The target is the capsular polysaccharide assembling protein CapF C-terminal domain-containing protein.

Target sequence: MEIIKIKPAFEDERGSIWDFLTDETVHHIGFLISKKGSIRGKHFHKEQKQYTLVQNGKIKVTIKNLQDNNSEVETKELNKMDMVFFPPYMYHSIEALEDSECLIFTSKSRKGSGYEEDTFRIEDINSFKI

Starting binder sequence: KLTNNDFLDLRIEYYNKIMKALKAGDEEEAARAAEEGLKELEELYEEFKKQHDPKEVAKVENQYKKIKKKLEKILEEYQ

Folding the sequences together gives this model.
Amino acid sequence: MEIIKIKPAFEDERGSIWDFLTDETVHHIGFLISKKGSIRGKHFHKEQKQYTLVQNGKIKVTIKNLQDNNSEVETKELNKMDMVFFPPYMYHSIEALEDSECLIFTSKSRKGSGYEEDTFRIEDINSFKI
Amino acid sequence: KLTNNDFLDLRIEYYNKIMKALKAGDEEEAARAAEEGLKELEELYEEFKKQHDPKEVAKVENQYKKIKKKLEKILEEYQ
């Protein structure tokens, strides 16, 4: 799982400046508010890249690399200013361990039917070992 | 043109269908999905061989065999 721990680009007595996504094209930015205990995703995309940044709270991220049938399901907790990358064919699920706020950066628009046509749900990722 | 991802897509689709059926206790649907998956896998592989030279075909051989073996095992178990 690729977790990017963001550090300030600049700090002084006024505060800090934080830079994200220096070499990525982003077509869509979303703000995600999740109540404690809610679960989102449980899917993958064939074309879309997604970055999810924790702005507040704490999330539990579960992934599996679907390009490798033998890959293990990985789970990690992310805190404020942690960012996770979901490439194409990366199953992902996000559980809010606290009330949480996230920024979502995607390579394709989430508006219209294009997102739905590139979104493939998996009911039980742990069962892919059959 | 067909690529390695077409085999990946087939595996994900049919594994997901079979897992959903087995979770619901529907062994008939699991066997039906496995049989359908095998048919589509063979069609995919034959078409892939028509579109690609032997070196490219060799790159998908292991994936093809693994998918086939798994679906055959499911069909035998639940048919």

All structures and binding effects described here were predicted by computation, and none was measured.

The first mutant was I12V. In helix 1 of the binder, I12 lay against the target's F44, L66, Y89 and F128. Following I12V, the complex was predicted to be less stable, and the starting sequence remained the working design. The mutant could not be placed reliably on the target. Valine is one carbon smaller than isoleucine and may have left this hydrophobic patch underfilled.

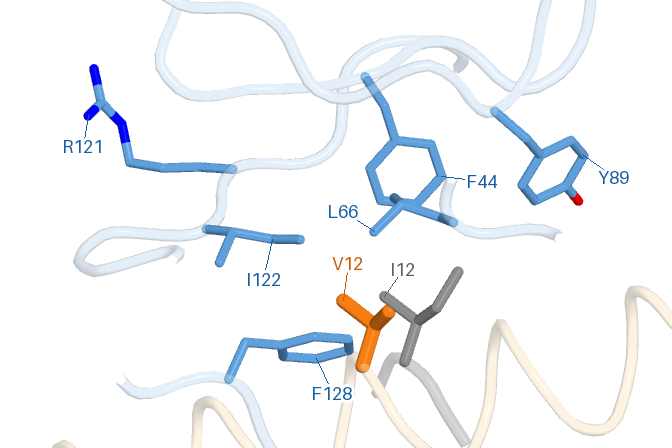
I12V near the target's F44, L66, Y89 and F128, with the old side chain gray, the new one orange and target residues blue. These views use one predicted model apiece and draw its polar contacts as dashes; the text goes by what most predictions agree on, which may be fewer bonds.

L8V/I12V paired the same change with one a helical turn away, where the binder's L8 touched the target's Q67 and Y89. With both present, the binder's predicted hold tightened, and this became the working design. V8 met the target's L66 and Y89, while V12 met F44, I122 and F128. The binder's N4 and N5 gained hydrogen bonds to Q67 and its R11 reached F128, although its M19 left S127. Since I12V alone had hurt, its effect depended on position 8. Shortening both side chains perhaps let the helix settle differently.

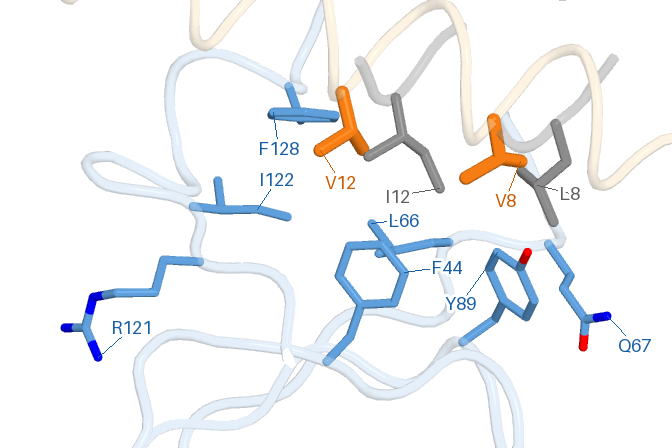
L8V/I12V beside the target's F44, L66, Q67, Y89, I122 and F128.

K70E reversed a charge in helix 3, where the binder's K70 rested on the target's I130. Our model suggested that it left recognition about the same, and it was not kept. E70 touched the target's K129 and I130 and hydrogen-bonded to the I130 backbone, and the binder's I18 and I74 also reached I130. The extra contacts brought no clear benefit, possibly because this edge of the interface was exposed to water.

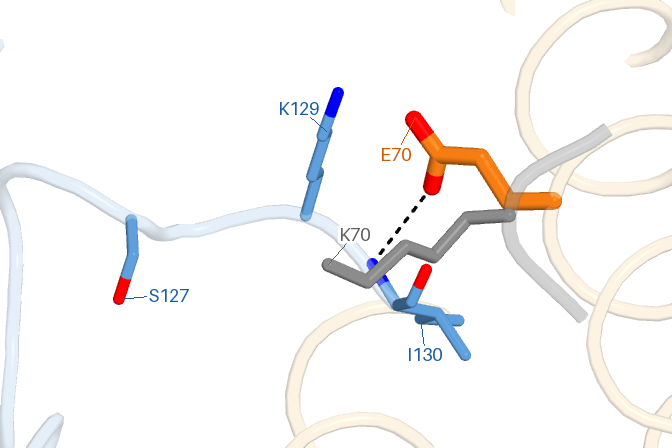
K70E with the target's S127, K129 and I130.

N4K altered the start of helix 1, where the binder's N4 hydrogen-bonded to the backbone of the target's Q67. The resulting complex was predicted to be about equally stable, so the working design stood. K4 made the same bond, suggesting that either donor could serve this backbone site.

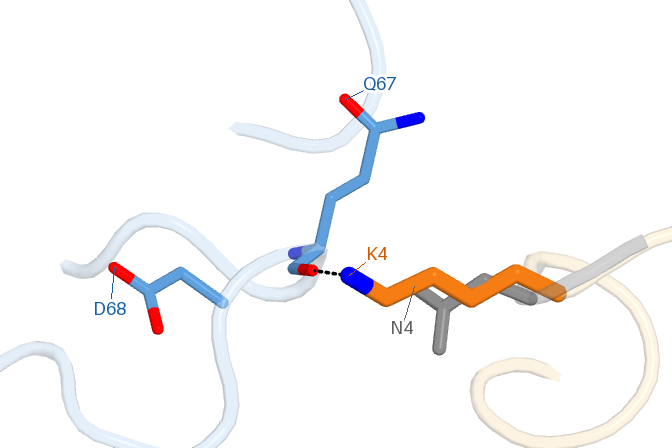
N4K next to the target's Q67 and D68.

D9R replaced a binder aspartate that formed a salt bridge with the target's K46, hydrogen-bonded to Y89 and lay against both. With arginine there, the predicted hold loosened greatly, and the mutant was dropped. No dependable binding arrangement emerged. The likely cause was a long, positive side chain facing the positive K46, turning attraction into repulsion.

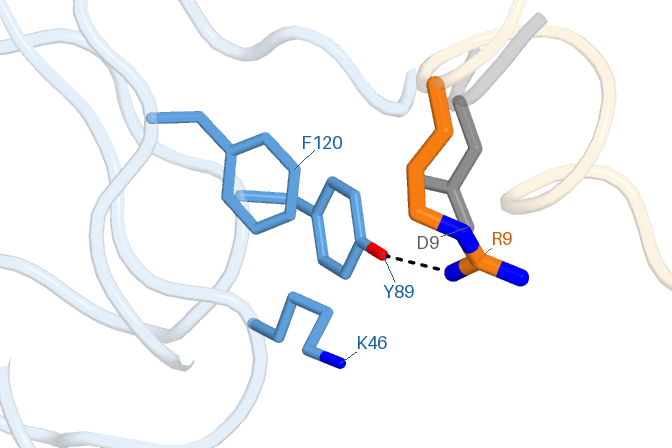
D9R among the target's K46, Y89 and F120.

N5L/K70Q changed both contacting helices. The binder's N5 hydrogen-bonded to the target's Q67 and touched Y89, while its K70 touched I130. Our model suggested that recognition was essentially unaffected, and neither change was kept. L5 lay against Q67 and Y89 without a hydrogen bond, and Q70 touched K129 and bonded to its backbone. Nonpolar contact may have made up for the lost bond at position 5, though the two changes could also have offset each other.

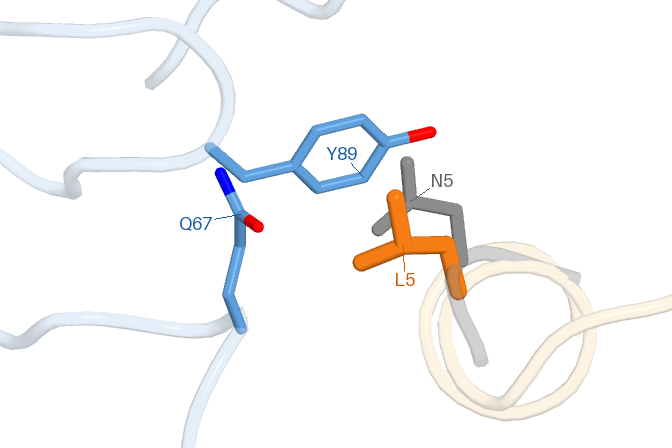
N5L alongside the target's Q67 and Y89.

V8D/R11M replaced the binder's V8, which sat on the target's L66 and Y89, and its R11, which lay against F128. The complex was predicted to be far less stable, and the pair was discarded. The model could not settle on a placement. Burying aspartate against leucine and an aromatic ring would plausibly be costly, because the charge must shed its water, but the loss of arginine may also have contributed.

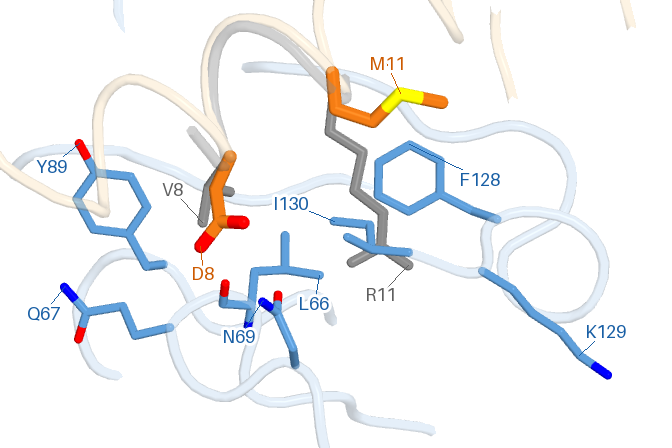
V8D/R11M with the target's L66, Q67, Y89 and F128.

Q63M/K66L changed neighboring turns of helix 3. The binder's Q63 touched the target's N69, and its K66 hydrogen-bonded to N70. With the pair present, the predicted hold tightened, and this mutant became the working design. M63 stayed against N69, while the binder's new L66 gave up the bond and met N69 and I130. Nonpolar cover for these loop residues was probably worth more than an exposed hydrogen bond from a flexible lysine. Neither change was tested alone.

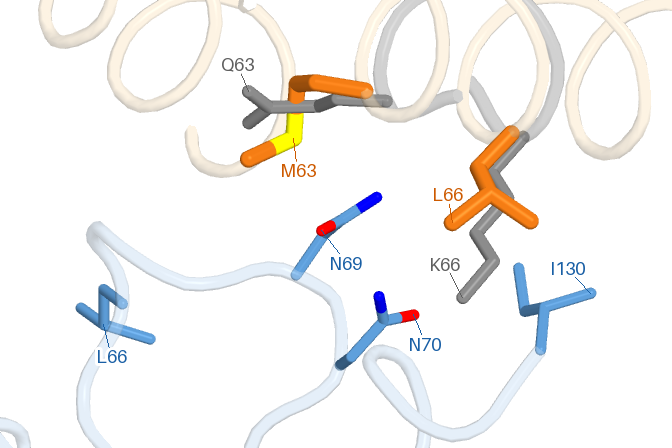
Q63M/K66L near the target's L66, N69, N70 and I130.

In R11I/N62H, the binder lost R11, which now both lay on the target's F128 and hydrogen-bonded to its backbone, and N62, which only grazed N69 and N70 from helix 3. Our model suggested that the pair hindered recognition, so it was set aside. I11 touched F128 and I130, and H62 just brushed N69. New backbone bonds, from the binder's Y15 to D124 and its K70 to K129, did not compensate. An isoleucine side chain cannot hydrogen-bond, which may explain the decline, although N62H could share the blame.

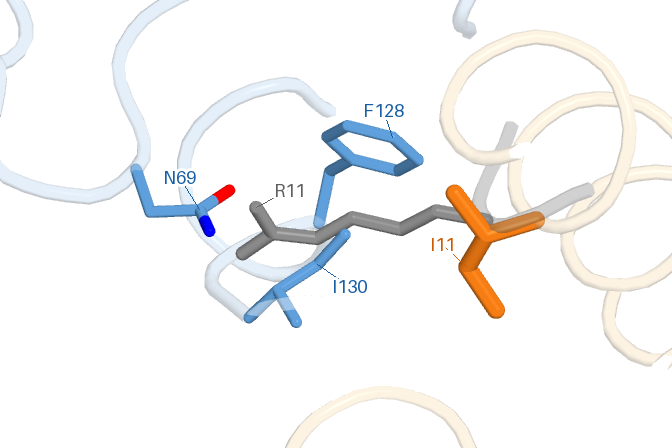
R11I beside the target's N69, F128 and I130.

V12I restored the original residue where the binder's V12 contacted the target's F44, I122 and F128. Following this change, the complex was predicted to be less stable, and valine stayed. I12 kept F44 and F128 but lost I122, and the binder's Y15 came off S127. Isoleucine had been the better partner for L8, yet valine was better in this V8 design. The size that fitted here apparently depended on how the rest of the helix sat.

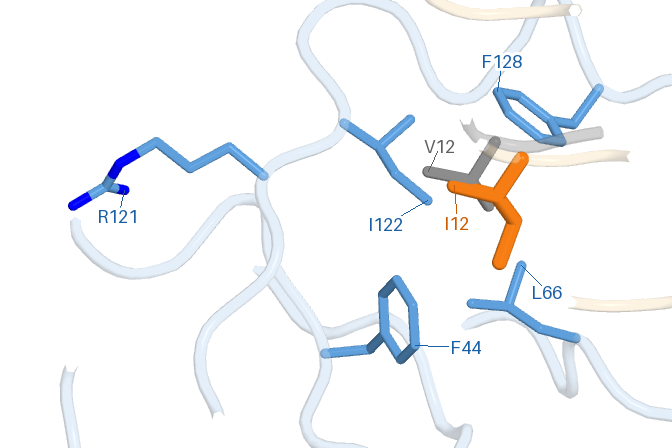
V12I among the target's F44, L66, I122 and F128.

N4A/D9P removed two polar binder residues: N4, bonded to the backbone of the target's Q67, and D9, paired with K46 and bonded to Y89. The predicted hold loosened sharply, and the mutant was rejected. A4 made no lasting contact, while P9 touched K46, Y89 and F120 without any polar bond. The binder's R11 also moved its backbone bond from F128 to I130. Lost polar anchors probably mattered, and proline may have strained the helix because it lacks a backbone amide hydrogen.

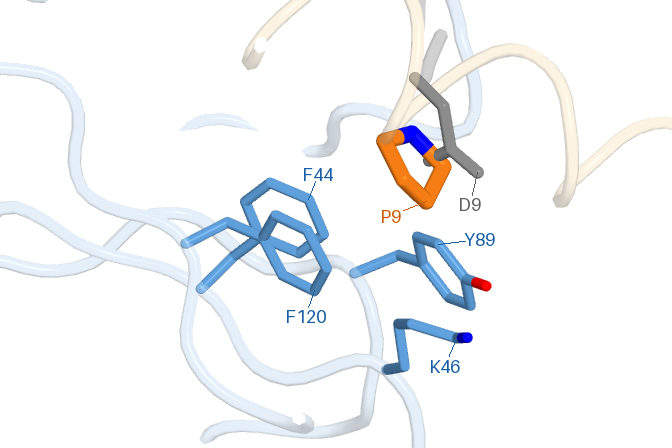
D9P with the target's F44, K46, Y89 and F120.

N5H put a ring in place of the binder's N5, which hydrogen-bonded to the target's Q67 and rested on Y89. Our model suggested that it severely hindered recognition, and it was not kept. H5 still bonded to Q67 and touched both residues, but the binder shifted on the target and its N4 lost the bond to the Q67 backbone. Since leucine had been tolerated here alongside K70Q, the rigid ring's shape seemed a likelier problem than the loss of asparagine itself.

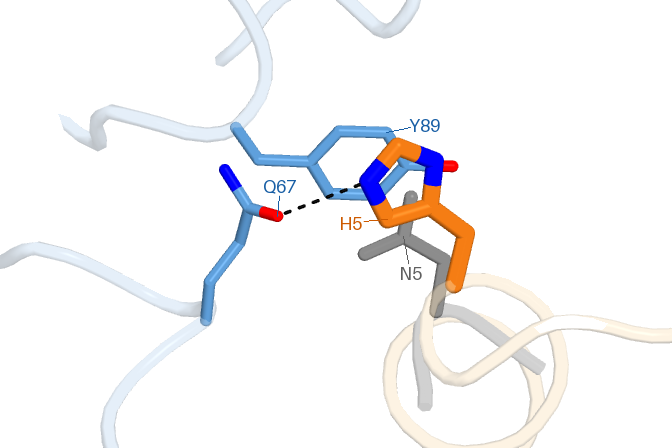
N5H next to the target's Q67 and Y89.

Y15K replaced a binder tyrosine in helix 1 that lay against the target's S127 and F128. The complex was predicted to be less stable, so tyrosine was retained. K15 touched I122 and F128 and hydrogen-bonded to the backbones of D124 and S127. Those bonds apparently could not replace a broad aromatic surface against F128.

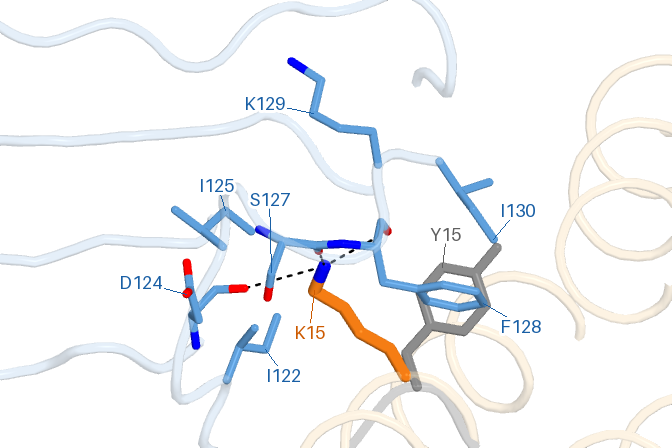
Y15K near the target's I122, D124, S127 and F128.

V8M/R11F replaced the binder's V8, which touched the target's L66 and Y89, and its R11, which lay on F128 and bonded to its backbone. With both changes present, the predicted hold weakened greatly, and the working design stood. M8 kept the target's L66 but left Y89 for F128 and I130, which F11 also touched. The binder's N4 lost its bond to Q67, and its M63 and L66 both came off N69. The added bulk may have pushed the helices out of position, despite suiting the patch's nonpolar chemistry.

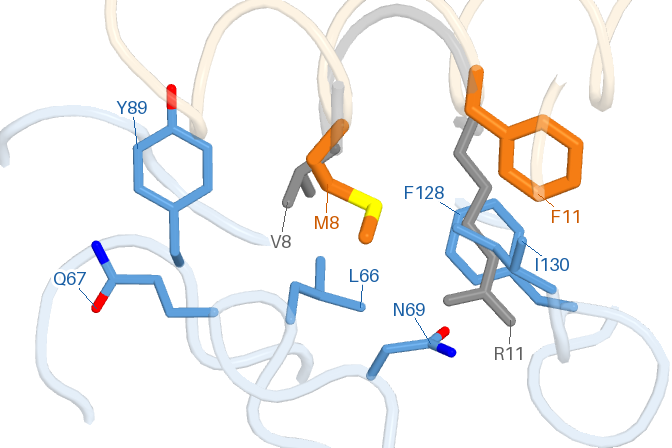
V8M/R11F with the target's L66, N69, Y89, F128 and I130.

N16W replaced the binder's N16 in helix 1, which hydrogen-bonded to the backbones of the target's R121 and E123 and touched E123. Our model suggested that it strongly impaired recognition, and it was discarded. W16 lay against R121 and bonded to its backbone but lost E123, while the binder's Y15 left S127 and its R11 gained contact with I130. A small amide can both donate and accept hydrogen bonds. The bulky indole only donates, and probably could not bridge this stretch of backbone.

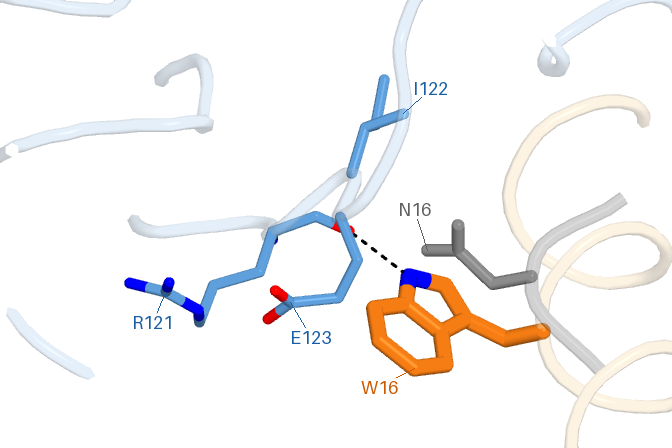
N16W beside the target's R121, I122 and E123.

D9E/K70R preserved both charges. The binder's D9 formed its salt bridge with the target's K46 and its bond to Y89, while its K70 now barely reached S127. The complex was predicted to be less stable, and the pair was dropped. E9 still bonded to Y89 and touched K46, but the salt bridge was gone, as was the bond from the binder's R11 to F128. R70 had no consistent partner. As position 70 had tolerated other changes, glutamate's extra length was the likelier cause.

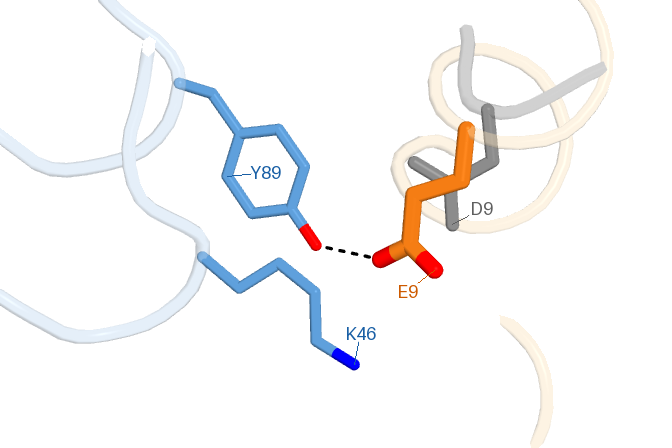
D9E facing the target's K46 and Y89.

N5M/Y15S changed the binder's N5, which bonded to the target's Q67 and touched Y89, and its Y15, which lay on S127 and F128. With this pair, the predicted hold was much looser, and it was rejected. No reliable placement was found. Serine would leave most of tyrosine's space empty, consistent with the cost of losing the ring in Y15K, but N5M may have added to the damage.

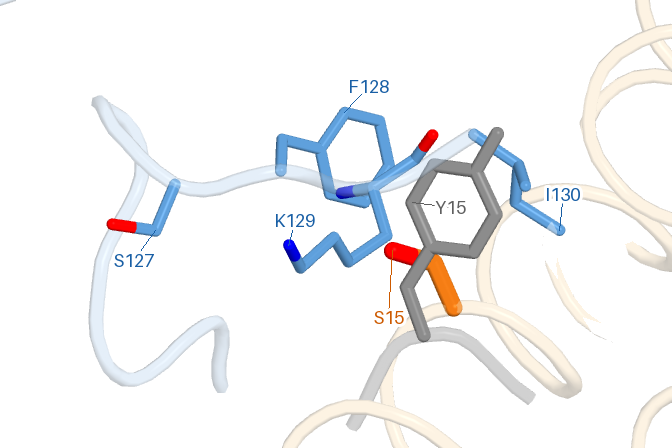
Y15S with the target's S127, F128, K129 and I130.

I74T changed a binder residue in helix 3 that had no persistent contact with the target. Our model suggested that it enhanced recognition, and it became the working design. T74 had no steady partner either. Over on helix 1, however, the binder's M19 gained contact with the target's D124, and its K23 formed a salt bridge and a backbone hydrogen bond with E123. The effect was presumably indirect, and the contacts did not reveal how it arose.

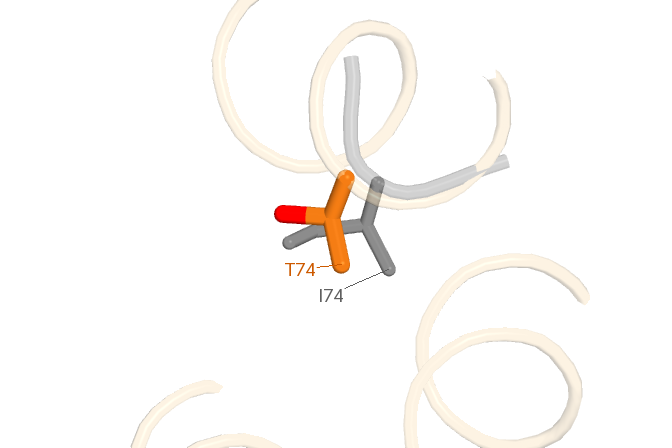
I74T, with no target residue close enough to be drawn.

That mutant, carrying L8V/I12V/Q63M/K66L/I74T, was the best overall. It was predicted to bind far better than the start, with a confidently modelled interface.

Final binder sequence: KLTNNDFVDLRVEYYNKIMKALKAGDEEEAARAAEEGLKELEELYEEFKKQHDPKEVAKVENMYKLIKKKLEKTLEEYQ

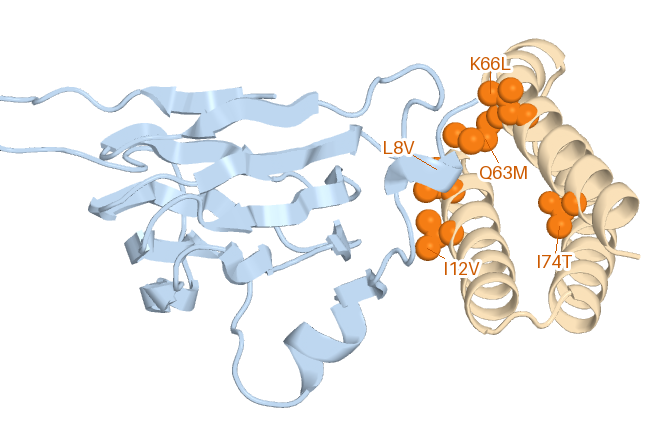
The whole final complex, with the target pale blue, the binder pale orange and side chains that differ from the start as orange spheres.

For this target, the predictions favored a binder whose helix 1 carried most of the interface. At its center, they favored valines together at binder positions 8 and 12, over the target's F44, L66, Y89 and F128, with an aromatic residue at 15 against S127 and F128. Around that core, they favored aspartate at 9 for the target's K46 and Y89, arginine at 11 for the F128 backbone, and asparagine at 16 for the R121 and E123 backbones. The binder's N4 and N5 secured one end of the helix at Q67, and its M19, K20 and K23 met the loop around E123 at the other. On helix 3, the favored pattern was a nonpolar pair at 63 and 66 covering the target's N69 and I130, with threonine at 74 away from the interface.

Binder position 70 was permissive, and position 4 accepted lysine. The predictions disfavored positive charge at 9, histidine at 5, tryptophan at 16 and loss of the ring at 15. On the weaker evidence of paired changes, they also disfavored charge or bulk at 8, nonpolar residues at 11, and proline or glutamate at 9.